The target is a Bacteroidota protein of the nuclear transport factor 2 family, possibly one domain of a longer chain. The site considered here is a surface formed by helices, strands and their connecting loops.

Target sequence: MVTETFAKSFADTWAAAWNAHNLDAILSHYSDNFTIETPMAAKLLAGNEGVVHGKEAVREYWQIGLQRIPDLHFEILDVLTGINSLTIYYINTATGRKSAESLFFNDTGKIHRAFVMYS

Starting minibinder: SAADDAAFADGLSEEEEALLREQQERAREVVENGDSSDEALERIMDEYKRRRRAAGFEDNPILLNVLRLLFYTLRAAQ

Every structure and effect on binding below was computed by prediction, not measured. The starting design could not be placed reliably on the target, so it had no contacts to describe. Each step was built on and compared with the parent, the best design up to then.

## Step 1: position 76

The first substitution was phenylalanine in place of Ala76, in the binder's C-terminal helix. By prediction, this variant should bind about as well as the parent. Its placement remained uncertain, and alanine stayed.

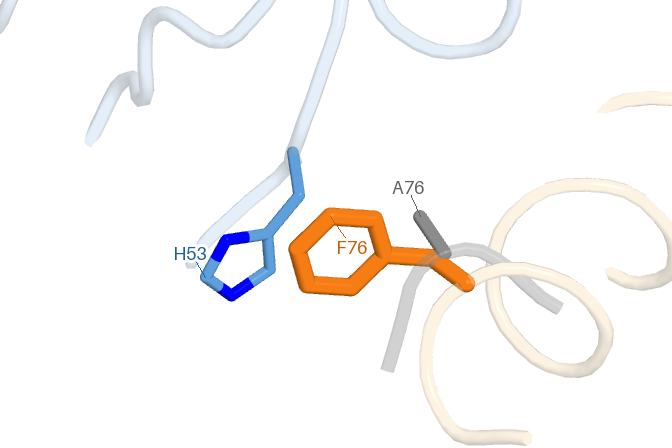
Phenylalanine in place of Ala76 near target His53, with the old side chain gray, the new one orange and target residues blue. Dashes in these pictures mark polar contacts in a single prediction; some don't hold up in repeat predictions, and the text doesn't count them.

## Step 2: position 28

Leucine in place of Arg28 removed a charge from the binder's second helix. It was predicted to preserve the parent's affinity. No dependable pose emerged, and arginine stayed.

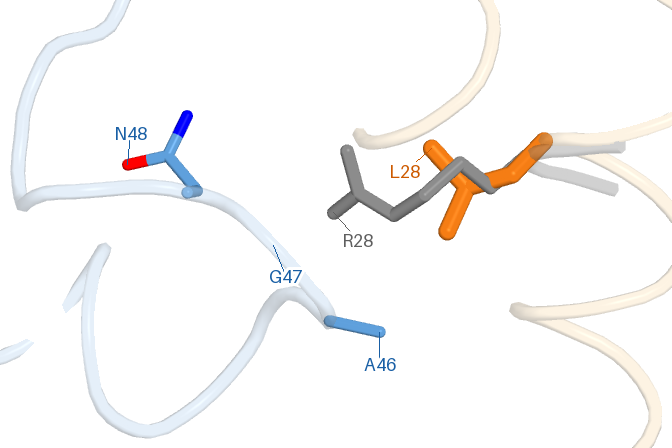
Leucine in place of Arg28, with target Ala46, Gly47 and Asn48.

## Step 3: position 70

Proline went in place of Leu70, in the binder's C-terminal helix. Predicted engagement faded, and the variant was dropped. There was still no reliable pose, but proline lacks a backbone NH and may have disrupted the helix.

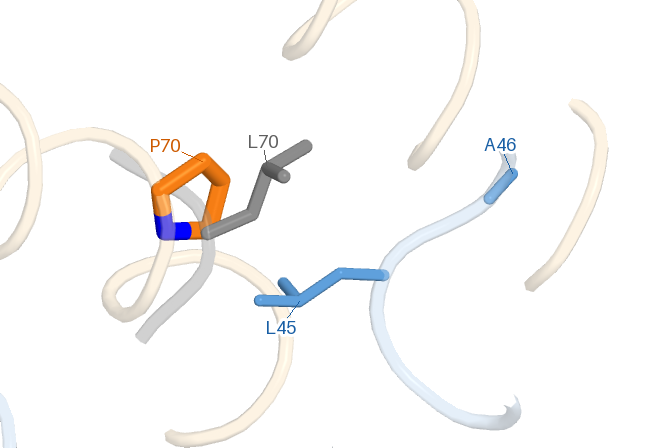
Proline in place of Leu70, with target Leu45 and Ala46.

## Step 4: position 4

With tyrosine in place of Asp4, in the binder's N-terminal loop, computed affinity held. The binder remained unplaced, and the parent stood.

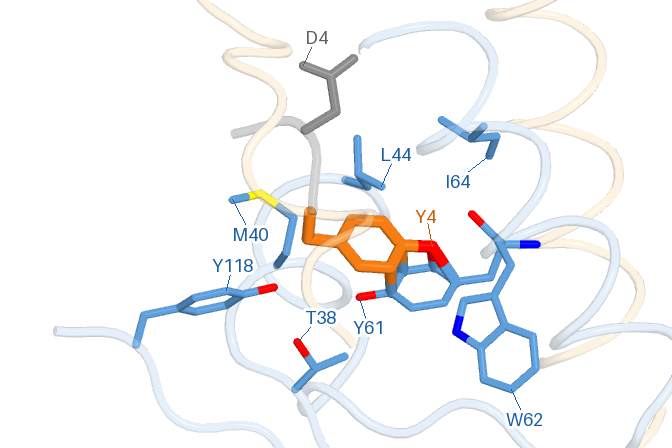
Tyrosine in place of Asp4, with target Met40, Leu44 and Tyr118.

## Step 5: positions 5 and 21

The binder received glutamate in place of loop residue Asp5 and lysine in place of helical Arg21. Predicted binding stayed put. These charge-preserving swaps produced no trustworthy pose, and neither was kept.

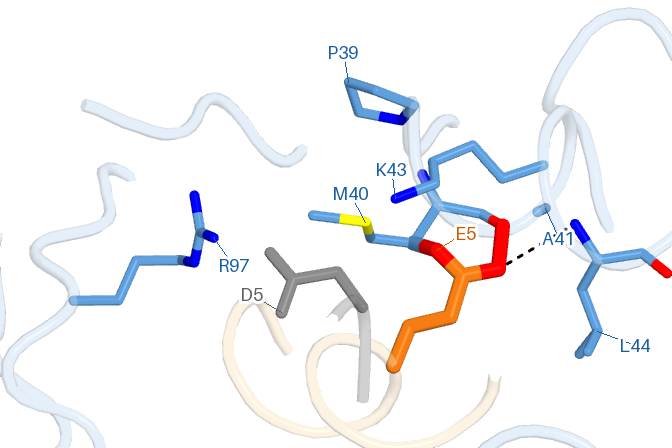
Glutamate in place of Asp5, with target Met40, Lys43 and Arg97.

## Step 6: position 73

Serine in place of Thr73 removed one methyl group from the binder's C-terminal helix. The variant was expected to bind far more tightly, and became the parent. A credible pose appeared, with Ser73 against target Val52 and hydrogen-bonded to the backbone of target His53. The smaller side chain probably let the helix settle against that strand.

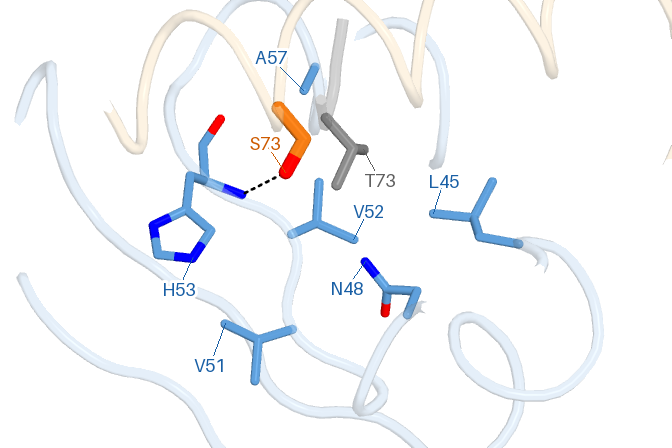
Serine in place of Thr73, with target Val52 and His53.

## Step 7: position 66

Glutamate went in place of binder Val66, a helical residue resting on target Leu44. It was predicted to reduce affinity sharply and was discarded. The pose became unreliable, plausibly because burying a carboxylate against leucine is costly.

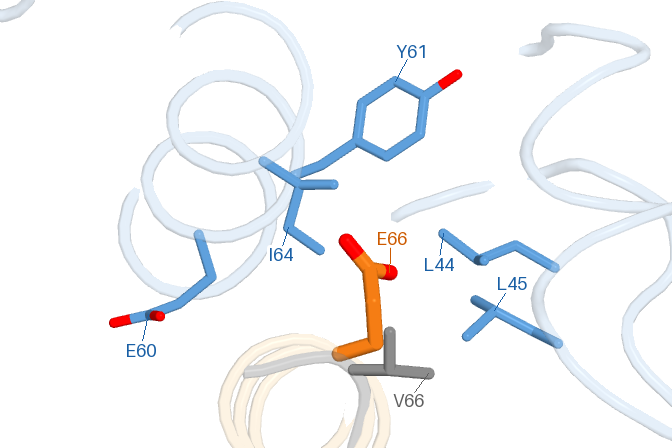
Glutamate in place of Val66, laid onto the parent's pose, with target Leu44 and Leu45.

## Step 8: position 72

Leucine went in place of binder Tyr72, which lay against Glu56, Ala57 and Glu60 of a target helix. Modelled engagement intensified, making this the parent. Leucine kept the first two contacts and gave up Glu60, while binder Arg68 lost its salt bridge to that same glutamate. A compact nonpolar side chain may fit here better than a ring.

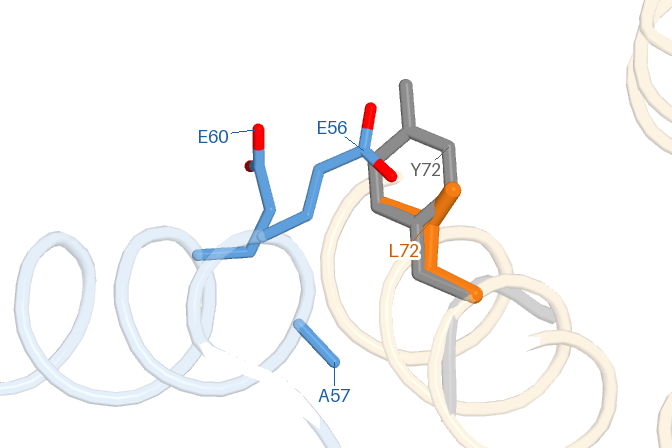
Leucine in place of Tyr72, with target Glu56, Ala57 and Glu60.

## Step 9: positions 7 and 72

Aspartate went in place of binder Ala7, whose backbone hydrogen-bonded to target Arg68, and phenylalanine in place of binder Leu72, which touched target Glu56 and Ala57. Computed affinity fell steeply, and both were rejected. The backbone bond survived and the ring reached target Glu60, but binder Asp4 lost target Thr38 and Tyr118. Either substitution could have been responsible.

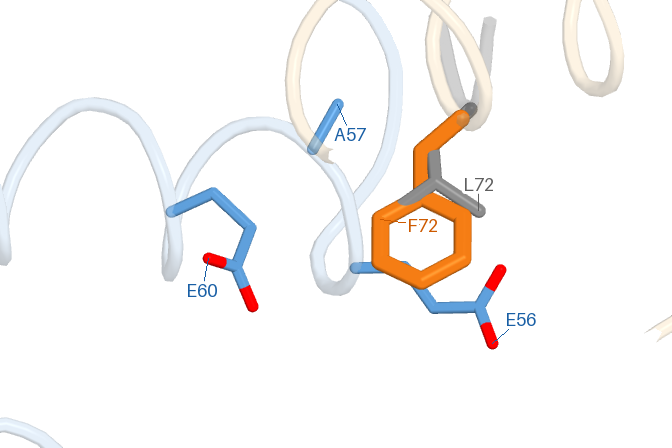
Phenylalanine in place of Leu72, with target Glu56, Ala57 and Glu60.

## Step 10: position 65

Tryptophan went in place of binder Asn65, a helical residue touching target Ile64. Predicted binding went down, so asparagine stayed. Tryptophan spread across target Val52, Glu60, Tyr61 and Ile64 and hydrogen-bonded to the Ala57 backbone. However, binder Ala7, Phe8 and Gln24 lost contacts, suggesting that its bulk shifted the binder.

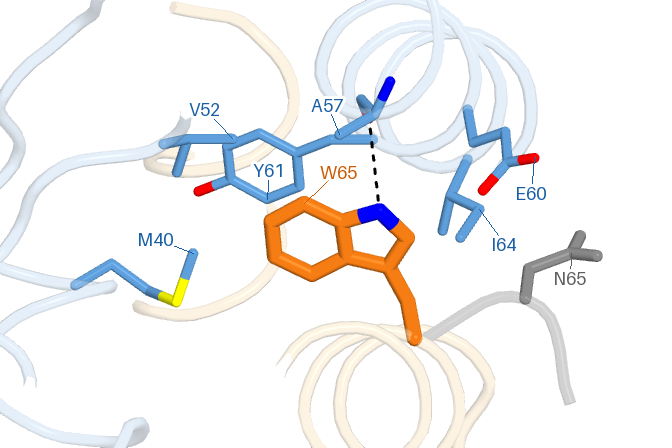
Tryptophan in place of Asn65, with target Val52, Glu60, Tyr61 and Ile64.

## Step 11: positions 24 and 77

Asparagine went in place of binder Gln24, which hydrogen-bonded to the backbone of target Leu44 and Ala46. Threonine went in place of binder Ala77, which touched target His53. The variant was expected to bind much less tightly and was dropped. Thr77 kept its contact, but Asn24 only grazed the target. The shorter amide probably could not reach, though its effect was not isolated.

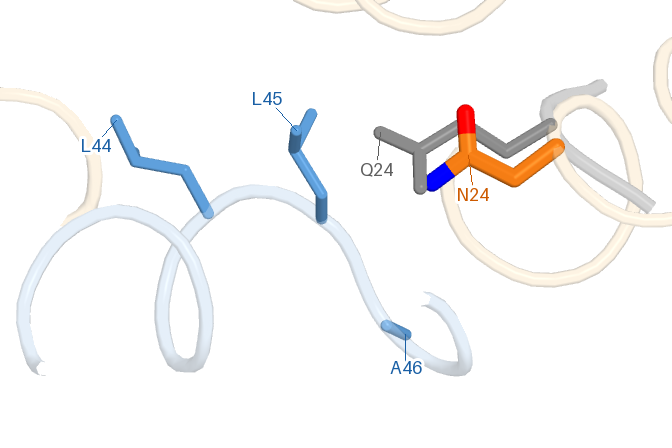
Asparagine in place of Gln24, with target Leu44, Leu45 and Ala46.

## Step 12: position 2

Proline went in place of binder Ala2, a loop residue touching target Trp18, Gly65, Leu66 and Leu72. It was predicted to enhance affinity and was carried forward. Proline kept all but Leu66 and gained a backbone hydrogen bond to target Tyr118, while binder Ser1 bonded to target Glu101. Its ring may have stiffened the loop in a suitable shape.

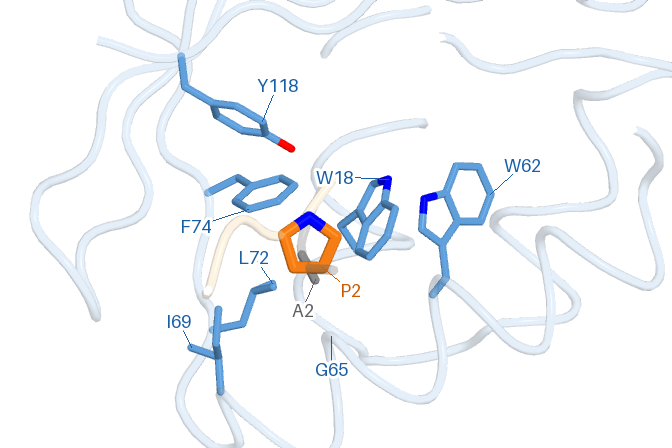
Proline in place of Ala2, with target Trp18, Gly65, Leu72 and Tyr118.

## Step 13: position 73

Glutamine went in place of binder Ser73, which contacted target Val52 and the His53 backbone. Predicted engagement faded badly, and serine stayed. Glutamine added a hydrogen bond to the target's Val51 backbone, but binder Ala77 left target His53 and binder Asp5 lost its salt bridge to target Lys43. Like threonine, it was probably too large.

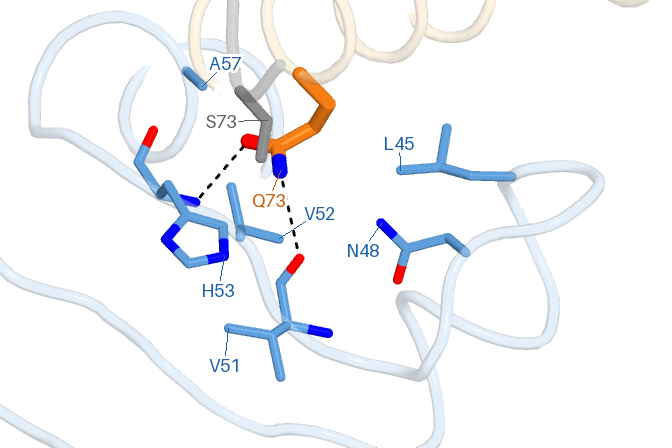
Glutamine in place of Ser73, with target Val51, Val52 and His53.

## Step 14: position 69

Lysine went in place of binder Leu69, a helical residue nestled against target Leu45, Glu60 and Tyr61. Computed affinity plunged, and leucine stayed. No reliable pose remained. Despite the nearby glutamate, this spot seemed too hydrophobic for a charge.

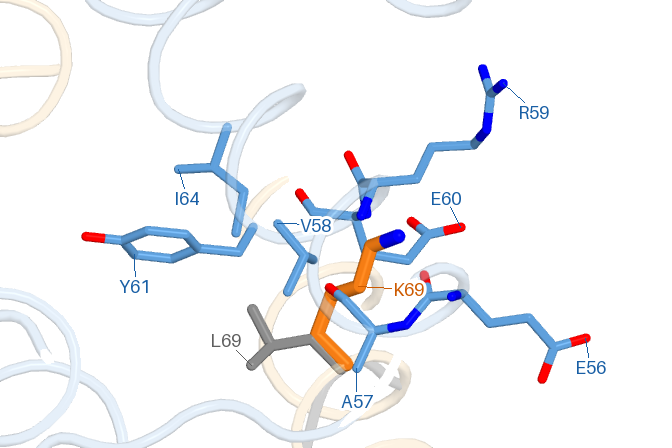
Lysine in place of Leu69, laid onto the parent's pose, with target Glu60 and Tyr61.

## Step 15: position 72

Asparagine went in place of binder Leu72, which sat on target Glu56 and Ala57. Predicted binding went far down, and the parent stood. Asparagine lost both contacts and merely brushed target Glu60, so nonpolar packing was probably what leucine supplied.

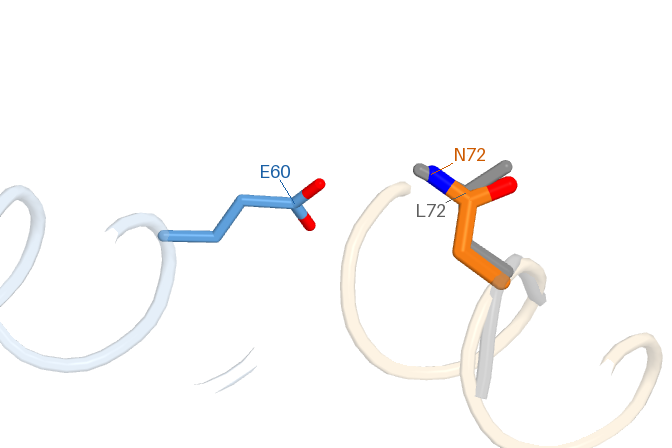
Asparagine in place of Leu72 near target Glu60, with the old binder laid onto the new pose.

## Step 16: positions 3 and 9

Proline went in place of binder Ala3, which touched target Tyr118, and leucine in place of binder Ala9, a first-helix residue without a steady contact. The variant was expected to bind more tightly and became the parent. Pro3 met target Tyr61 and Gly65 and took over the backbone bond to Tyr118, while Leu9 reached target Leu44. Loop stiffening, added hydrophobic packing or both could have helped.

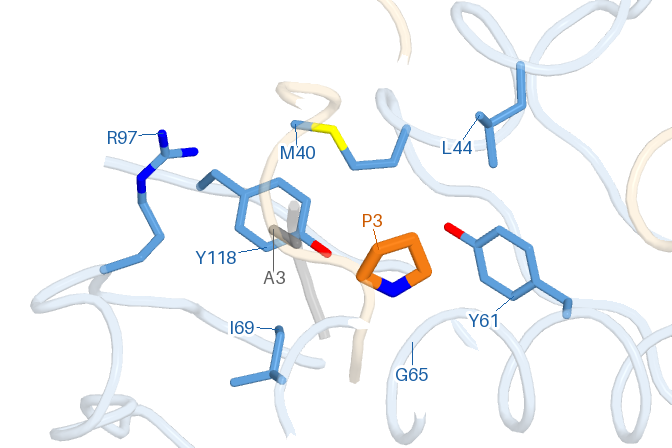
Proline in place of Ala3, with target Tyr61, Gly65 and Tyr118.

## Step 17: positions 65 and 69

Aspartate went in place of binder Asn65, which touched target Ile64, and valine in place of binder Leu69, then contacting target Leu45, Val52, Glu60 and Tyr61. The pair was predicted to enhance affinity, and both were kept. Val69 retained all but Val52. Asp65 stayed on Ile64 but sat near the like-charged target Glu60. These contacts did not explain the gain, and neither substitution was tested alone.

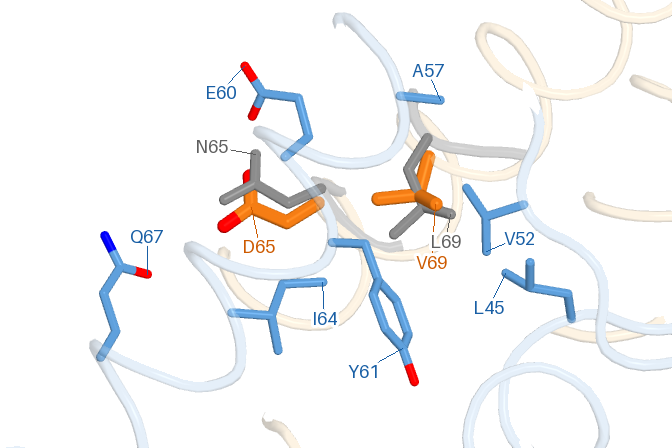
Valine in place of Leu69 and aspartate in place of Asn65, with target Leu45, Glu60, Tyr61 and Ile64.

## Step 18: position 4

Tyrosine again went in place of binder Asp4, which now hydrogen-bonded to target Asn92, Thr95 and Arg97 and touched Tyr118. Modelled engagement faded, so aspartate stayed. Tyrosine lay on target Met40 and Leu44 instead, apparently a poor trade for that polar network. In step 4 there had been no settled interface to disturb.

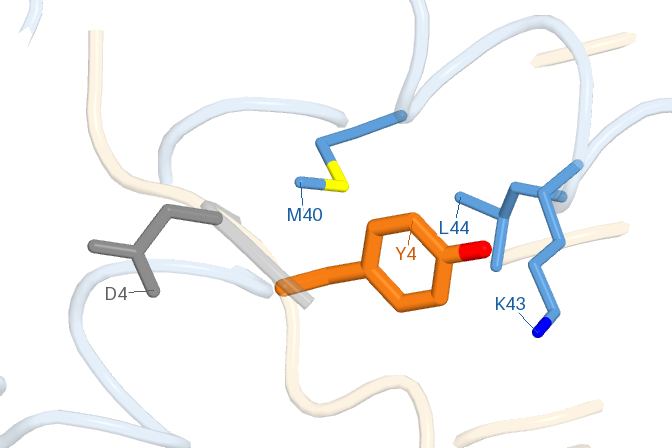
Tyrosine in place of Asp4, with target Met40, Lys43 and Leu44 and the old binder laid onto the new pose.

## What this target wants

The best design came from step 17. It carried Pro2, Pro3, Leu9, Asp65, Val69, Leu72 and Ser73, had a confidently modelled interface, and was predicted to bind far better than the start.

Final sequence: SPPDDAAFLDGLSEEEEALLREQQERAREVVENGDSSDEALERIMDEYKRRRRAAGFEDNPILLDVLRVLFLSLRAAQ

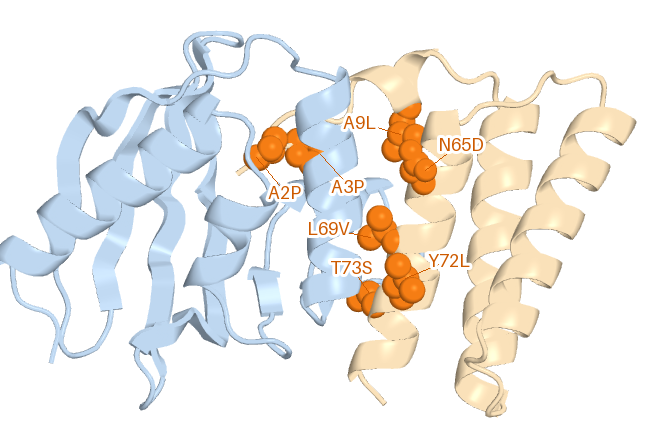
The final complex, with the target pale blue, the binder pale orange and side chains that differ from the start as orange spheres.

Along the binder's C-terminal helix, the predictions favored small serine at 73 against target Val52 and His53, leucine at 72 over target Glu56 and Ala57, and aliphatic side chains at 66 and 69 against target Leu44, Leu45 and Tyr61.

In the binder's N-terminal loop, they favored proline at 2 by target Trp18 and aspartate at 4 by target Asn92, Thr95 and Arg97. Binder Pro3 with Leu9, and Asp65 with Val69, were supported only as pairs. Binder Gln24 seemed to need its length to reach the target's backbone.

They disfavored charges at binder positions 66 and 69, proline at 70, tryptophan at 65, tyrosine or asparagine at 72, and larger side chains at 73. Extra local contacts were no guarantee of better predicted binding when others were lost elsewhere.